Scientist: The target is a NifU N-terminal domain-containing protein from Pseudomonadota, part of the NIF system for iron-sulfur cluster assembly. The chain shown may be only one domain of it.
Target sequence: MDYESEVKQRFLSPNRVKSFEEGIAGVVSGESSDRTLNVWVRFQVQVINGLIRTIRFNVYGCPYTVAAVDWAAEWLEGRETGALLDLGMIDRRKELGVPVDRLGKLLLIEDAAAACQKKLERLTTQDGN
The binder is a nanobody, numbered sequentially along the chain.
Starting nanobody sequence: EVQLVESGGGLVQPGGSLRLSCAASGRTSGIYRMGWFRQAPGQEREFVALIGLRSGRTDYSDSAKGRFTISRDNAKNTVYLQMNSLKPEDTGVYFCAARDLLSLSNFYWGQGTQVTVSS

Co-folded model of the target and the binder:
């Protein structure tokens, strides 16, 4: 499958485009946006025992951005929460085979994931007080 | 705030080597990725290398792979860029960059260090 086919498949049928029900324990949300780039990304991750058990996303952007977010969610699922800071979308663009218009779009995806980790660390800090 | 101080730039002949250093100071507890971008005159700033301070995972541009190595010393809040087999096209100002979990909007940037590769 060439990269254009994978991008189209992920864009047309993203696997994780759902929100969690309210009140589910262990869920945090993180997002990022930029009006100039016309991109908005939100991840919601359910964390159980330090692992990302389930991840959902919402995205507004071009098909390449949607495919990149879907790939990032797939890569994160099942990993330890520290992976939220390790997406490395800049290098991983070659694994996707996706030409990306701007570095900024890739950084916004990383920001949304990092925002999830920021919330997890704040919850841990407050609980440890 | 986070401050980034670069060092190690200079003039070198083609095929030579340089080692850049970037020390982070100030509120460093949220810094989770650091690395290097470069800018030649009249060009946009371009990605060179990044390293995750928690995981050690590295990312390189195509032009850096195989020639440059990024590394870290977490005890000193310092990252290094070992640049080997330097070419004239590597000439530019090299900026240290850091991502801070406590302020996600942008990179923090250093002042830059000049690297010149010329006979």
């Amino acid at each position: 499958m060439d990269y254009e086919s994978e991008v189209k498949q992920r864009f047309l049928s993203p696997n994780r485009v759902k929100s969690f029900e309210e009140g589910i324990a262990g869920v945090v949300s993180g997002e990022s946006s930029d009006r100039t780039l016309n991109v908005w990304v939100r991840f919601q991750v359910q964390v159980i025992n330090g692992l990302i058990r389930t991840i959902r996303f919402n995205v507004y952007g071009c098909p390449y951005t949607v495919a990149a977010v879907d790939w990032a969610a797939e890569w994160l699922e099942g990993r330890e929460t520290g992976a939220l800071l390790d997406l490395g979308m800049i290098d991983r663009r070659k694994e996707l085979g996706v030409p990306v218009d701007r570095l900024g779009k890739l950084l916004l995806i990383e920001d949304a994931a990092a925002a999830c980790q920021k919330k997890l660390e704040r919850l841990t800090t407050q609980d440890g007080n | 705030e986070v401050q980034l101080v670069e060092s190690g730039g200079g003039l070198v002949q083609p095929g030579g080597s340089l080692r850049l250093s970037c020390a982070a100071s100030g509120r460093t507890s949220g810094i989770y990725r650091m690395g290097w971008f470069r800018q030649a005159p009249g060009q946009e700033r371009e990605f060179v290398a990044l390293i995750g301070l928690r995981s050690g995972r590295t990312d390189y541009s195509d032009s850096a792979k195989g020639r440059f190595t990024i590394s870290r010393d977490n005890a000193k809040n310092t990252v290094y860029l070992q640049m080997n087999s330097l070419k004239p096209e590597d000439t530019g100002v090299y900026f240290c960059a850091a991502r801070d979990l406590l302020s996600l909007s942008n990179f923090y940037w250093g002042q830059g260090t000049q690297v010149t590769v010329s006979s």
Where does it sit?

Colleague: On a mostly helical surface. The target offers greasy residues (L85, I90, L103, L107, A114), acids (D86, D91, E110, D111, E121) and a few bases (R92, K94, K118). In the binder, CDR1 and CDR3 cover much of the greasy part, CDR2 lies near D86 to R92, and framework residues F37 and F47 reach L103 and I90. All of this, structures and binding effects alike, comes from a prediction model and not from a laboratory test.

Scientist: The first trial combines R33I, L50I and L104G. In the starting nanobody, R33 forms a salt bridge with the target's E110, L50 just grazes I90, and L104 lies against A114 and A115. What happens?

Colleague: Together they are predicted to weaken binding greatly, so the starting nanobody remains the parent sequence. The model finds no placement it trusts, which leaves no new contacts to read. A likely factor is lost chemistry: isoleucine cannot pair with E110, and glycine has no side chain to cover the alanines. The trial cannot divide the blame.

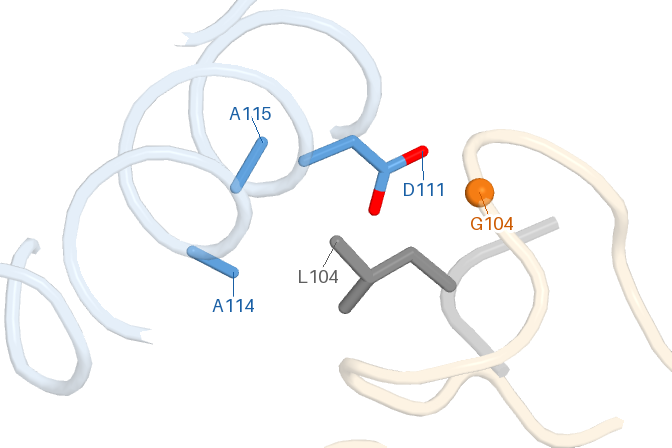
Close-up of L104G, with the old side chain gray, the new one orange and target residues D111, A114 and A115 blue. Only one of the repeated predictions is pictured each time, with dashes for its possible hydrogen bonds; the discussion ignores those that don't recur across predictions.

Scientist: Next come Y32M, R99G and L101V. Y32 rests on the target's L85, R99 pairs with D111, and L101 contacts A114 and K118.

Colleague: A large loss again: the trio is predicted to weaken binding, and the parent sequence stands. The pose is not reliable enough to show new contacts. Glycine at 99 certainly removes the positive charge that faced D111, which may contribute, but the three substitutions are not separated.

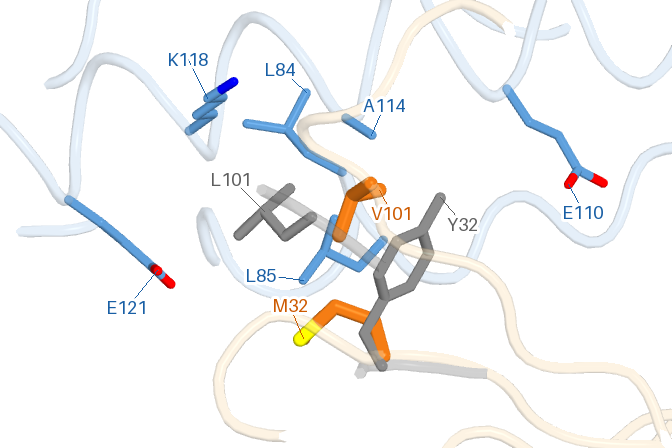
Close-up of L101V and Y32M, laid onto the earlier design's pose, with target residues L84, L85, E110, A114, K118 and E121.

Scientist: The third trial has R57G, L101T and F107H. R57 sits near the target's R92, a like charge. L101 covers A114 and K118, and F107 covers L107.

Colleague: This set, too, is predicted to weaken binding by a wide margin, and nothing is carried forward. No trustworthy pose emerges. Threonine and histidine are both more polar than the residues they replace, a probable handicap against A114 and L107. Whether removing R57 helps or hurts is hidden by the other two.

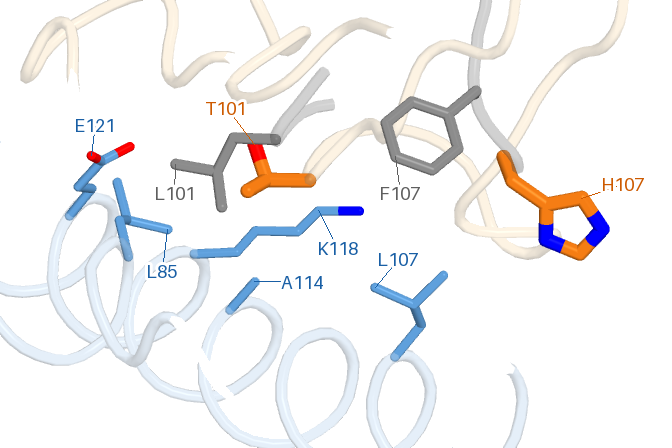
Close-up of L101T and F107H, with target residues L85, L107, A114, K118 and E121.

Scientist: Now Y32K, L101R, L104I and F107S. The old residues all make packing contacts: Y32 with L85, L101 with A114 and K118, L104 with A114 and A115, F107 with L107.

Colleague: Binding is predicted to weaken severely, so the parent sequence is kept. The new contacts cannot be read with confidence. Two greasy or aromatic side chains become charged and a third becomes a small polar serine, which plausibly costs packing. L104I is the mildest change, but the trial doesn't clear it.

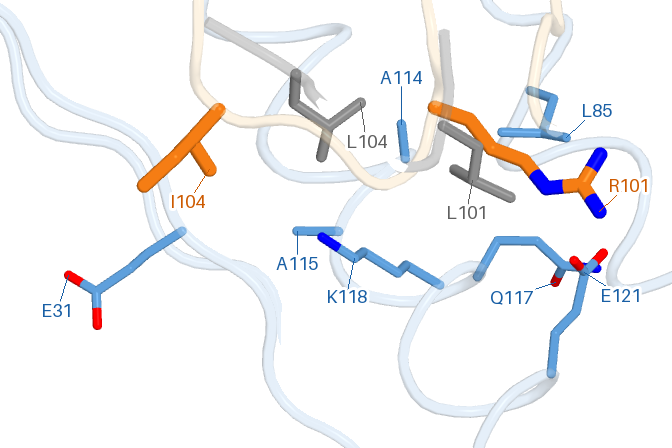
Close-up of L101R and L104I, laid onto the earlier design's pose, with target residues E31, L85, A114, A115, Q117, K118 and E121.

Scientist: Then Y32D, S55Y, L101R and L104F. S55 has a hydrogen bond to the target's D86; the other three make the packing contacts just described.

Colleague: The combination is predicted to weaken binding, again by a lot, and is dropped. The model does not commit to a pose. Charge at 32 and 101, where the target presents L85 and A114, is a reasonable suspect. The larger side chains at 55 and 104 may matter too.

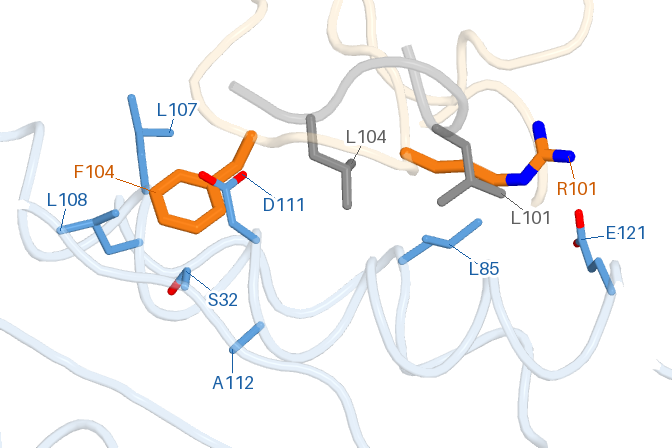
Close-up of L104F and L101R, laid onto the earlier design's pose, with target residues S32, L85, L107, L108, D111, A112 and E121.

Scientist: What about R33K, L101I, L102F and F107A? R33 pairs with E110, L101 contacts A114 and K118, L102 makes a backbone hydrogen bond to K118, and F107 lies on L107.

Colleague: Even with two conservative swaps in the set, it is predicted to weaken binding heavily, and the parent sequence does not change. No dependable contacts can be listed. Alanine is much smaller than phenylalanine, so reduced cover over L107 may be part of it. Lysine keeps the charge at 33, so lost charge cannot be the explanation there.

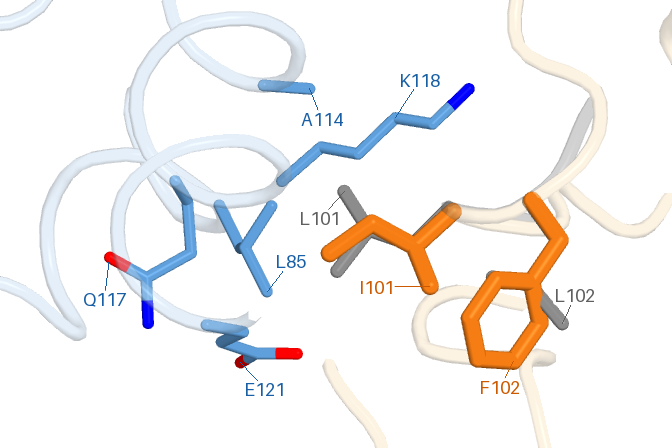
Close-up of L101I and L102F, with target residues L85, A114, Q117, K118 and E121.

Scientist: The next trial is a single substitution, S105G. The serine has no steady contact with the target.

Colleague: On its own, S105G is predicted to strengthen binding, so it enters the parent sequence. G105 makes only a slight contact with D111. That is too little to explain the gain, and the contacts offer no better reason.

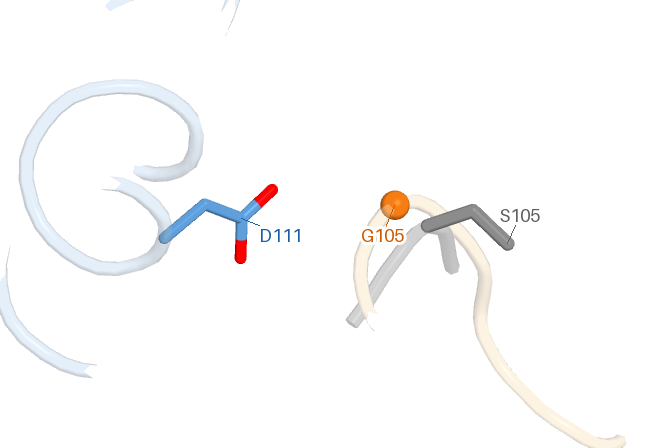
Close-up of S105G, with target residue D111.

Scientist: On that parent sequence come Y32W, R57L, D59S and L104I. Y32 rests on L85 and L104 on A114 and A115. R57 now pairs with D91, contacts D86 and hydrogen-bonds to its backbone, yet remains near R92. D59 packs against D91, a like charge.

Colleague: The four together are predicted to strengthen binding, and all are carried forward. W32 reaches L85, E110 and A114; I104 touches D111, A114, A115 and K118; L57 meets G88; S59 meets I90. Elsewhere F37 and F47 gain contact with L103 and S55 with D86, while R54 loses a salt bridge with E121 and L101 its contact with K118. Broader greasy contact and the removal of the D59–D91 like-charge pair are plausible causes, though no single substitution can claim the gain.

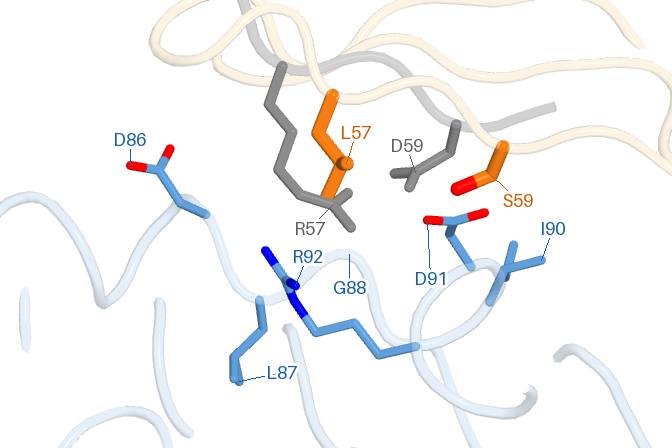
Close-up of R57L and D59S, with target residues D86, L87, G88, I90, D91 and R92.

Scientist: Next, L57D, D100S and L102R. L57 packs against G88, D100 has no steady contact, and L102 only skims K118.

Colleague: This trio is also predicted to strengthen binding, and it joins the parent sequence. D57 forms a salt bridge with the target's R92. S100 still has no steady contact, and R102 skims K118 much as the leucine did. The new opposite-charge pair is the clearest candidate for the gain, but the trial does not isolate it.

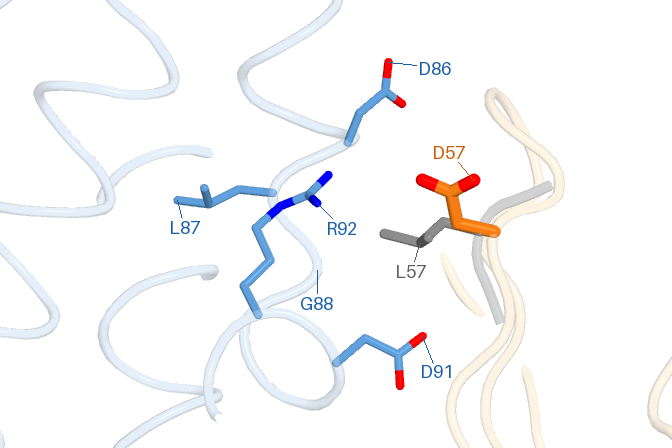
Close-up of L57D, with target residues D86, L87, G88, D91 and R92.

Scientist: Now R33L, R54S, T58E and G105F. R33 pairs with E110. R54 currently forms salt bridges with E80 and D86, packs on G82 and hydrogen-bonds to its backbone. T58 lightly touches D91, and G105 lightly touches D111.

Colleague: They are predicted to weaken binding by a large amount, so none is kept. The pose is too uncertain to show replacement contacts. Two positive charges that faced target acids are gone, and T58E puts a negative charge near D91; that electrostatic shift may explain some of the loss. Phenylalanine's bulk at 105 is another unknown.

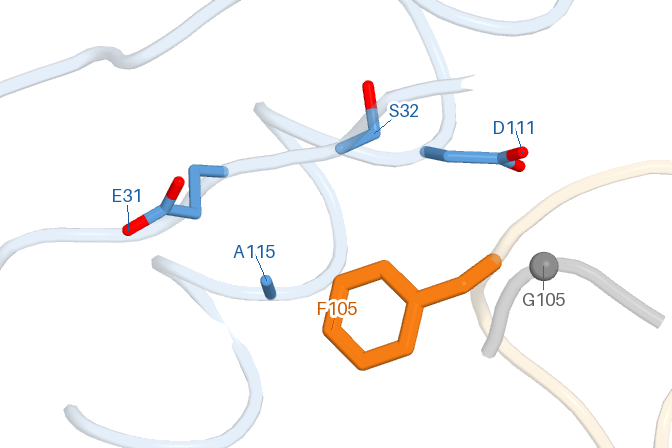
Close-up of G105F, with target residues E31, S32, D111 and A115.

Scientist: R54Y stands alone in the next trial. R54 has the same contacts with E80, G82 and D86.

Colleague: This one substitution is predicted to weaken binding greatly, and the parent sequence keeps R54. Y54 packs on L85 and D86, and the backbone of S55 gains a hydrogen bond to D86. Tyrosine carries no positive charge, so the salt bridges with E80 and D86 disappear, and the new contacts apparently do not compensate.

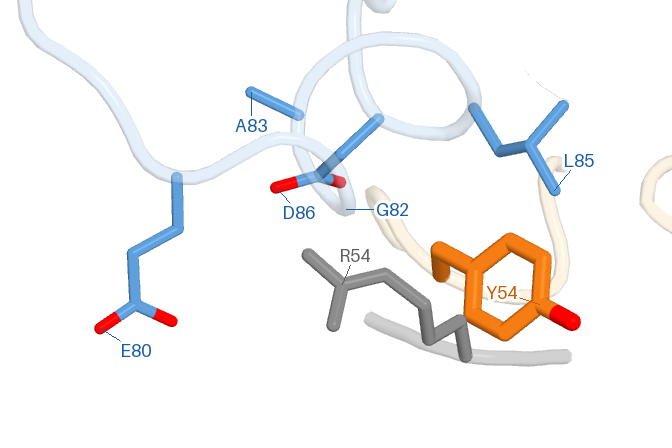
Close-up of R54Y, with target residues E80, G82, A83, L85 and D86.

Scientist: And R54K, I104T, G105P and F107L? R54 holds E80, G82 and D86. I104 touches D111, A114, A115 and K118, G105 grazes D111, and F107 covers L107.

Colleague: Predicted binding weakens sharply, and the set is rejected. There is no reliable pose to inspect. Lysine preserves the charge at 54, so it cannot be blamed with confidence. Threonine is more polar than isoleucine, which may suit the alanines less well.

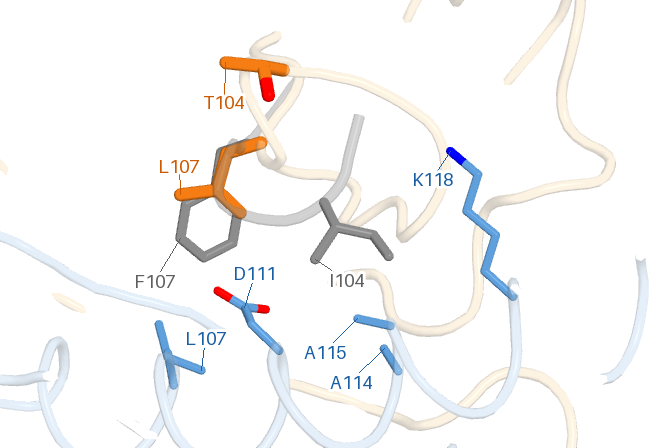
Close-up of I104T and F107L, laid onto the earlier design's pose, with target residues L107, D111, A114, A115 and K118.

Scientist: Another four: S55T, S59W, R99L and L101I. S55 packs on D86 and S59 on I90. R99 contacts L107 and pairs with D111. L101 covers L85 and A114, with a backbone hydrogen bond to K118.

Colleague: The group is predicted to weaken binding, with a large effect, and the parent sequence is retained. New contacts cannot be assigned. R99L removes the charge opposite D111, a likely cost, although the other three substitutions could contribute.

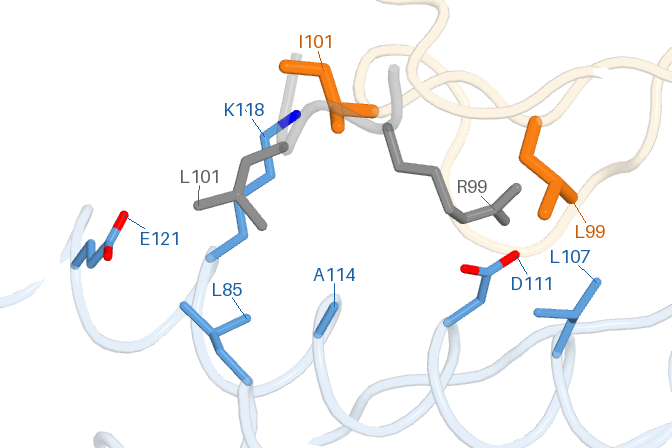
Close-up of L101I and R99L, with target residues L85, L107, D111, A114, K118 and E121.

Scientist: The same four positions change differently in the next trial: S55G, S59F, R99G and L101I. The old contacts are the ones just given.

Colleague: The result is similar: a large predicted weakening of binding, with nothing carried forward and no confident contacts. Glycine at 99 also lacks the charge for D111, consistent with the previous inference. Since all four positions change in both trials, the comparison still does not single one out.

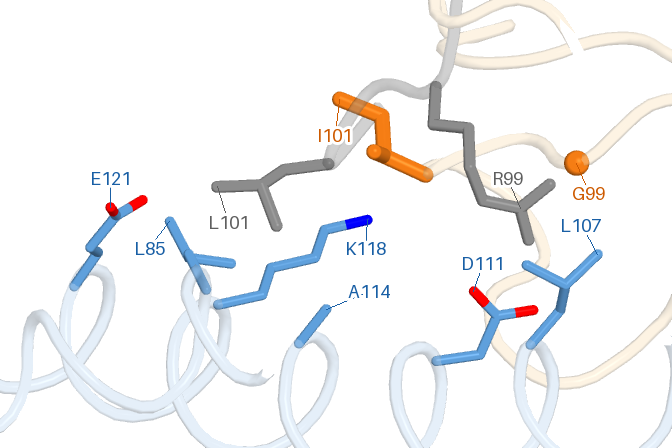
Close-up of L101I and R99G, with target residues L85, L107, D111, A114, K118 and E121.

Scientist: R54G is next, again by itself, removing the side chain that reaches E80, G82 and D86.

Colleague: R54G alone is predicted to weaken binding greatly, so the arginine stays. G54 has no steady target contact. S55 gains a hydrogen bond to D86, which seems unable to replace what the charged arginine side chain provided.

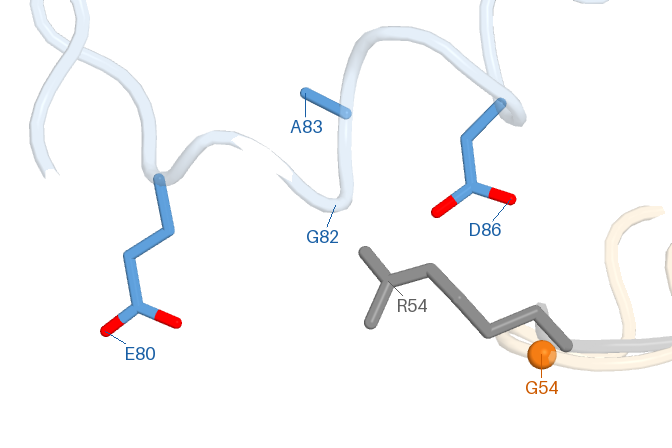
Close-up of R54G, with target residues E80, G82, A83 and D86.

Scientist: That is the last trial. Which design is best?

Colleague: The parent sequence left by the L57D, D100S and L102R trial. It is predicted to bind far more strongly than the starting nanobody, though whether it really binds is unknown.
Final nanobody sequence: EVQLVESGGGLVQPGGSLRLSCAASGRTSGIWRMGWFRQAPGQEREFVALIGLRSGDTSYSDSAKGRFTISRDNAKNTVYLQMNSLKPEDTGVYFCAARSLRSIGNFYWGQGTQVTVSS

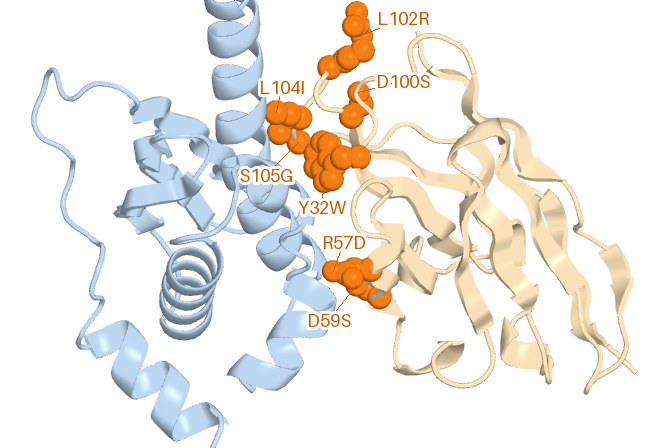
The whole final complex, with the target pale blue, the binder pale orange and the side chains that differ from the start shown as orange spheres.

Scientist: So what does this target want from a binder?

Colleague: The predictions most clearly favor arginine at 54, facing E80, G82 and D86: tyrosine and glycine each fail there alone. Lysine remains unresolved. They also favor positive charge at 33 for E110 and at 99 for D111, though the losses there always came in combinations.

For the greasy helical surface, they favor a large aromatic at 32, leucine at 101, isoleucine at 104 and phenylalanine at 107. Polar or charged replacements at these positions appear only in failed sets. So do some greasy ones, so shape may matter as well, and isoleucine at 104 appears in both a failed set and a successful one. F37 and F47 add contacts with L103 and I90, but were never varied.

At 57, aspartate suits R92, while serine at 59 avoids a like charge beside D91. Glycine at 105 is favored by its own trial, for reasons the contacts leave open. The things to avoid are losing R54, placing negative charge near the target's acids, and putting charge against L85 and A114. The first rests on single substitutions; the other two are inferences from mixed sets.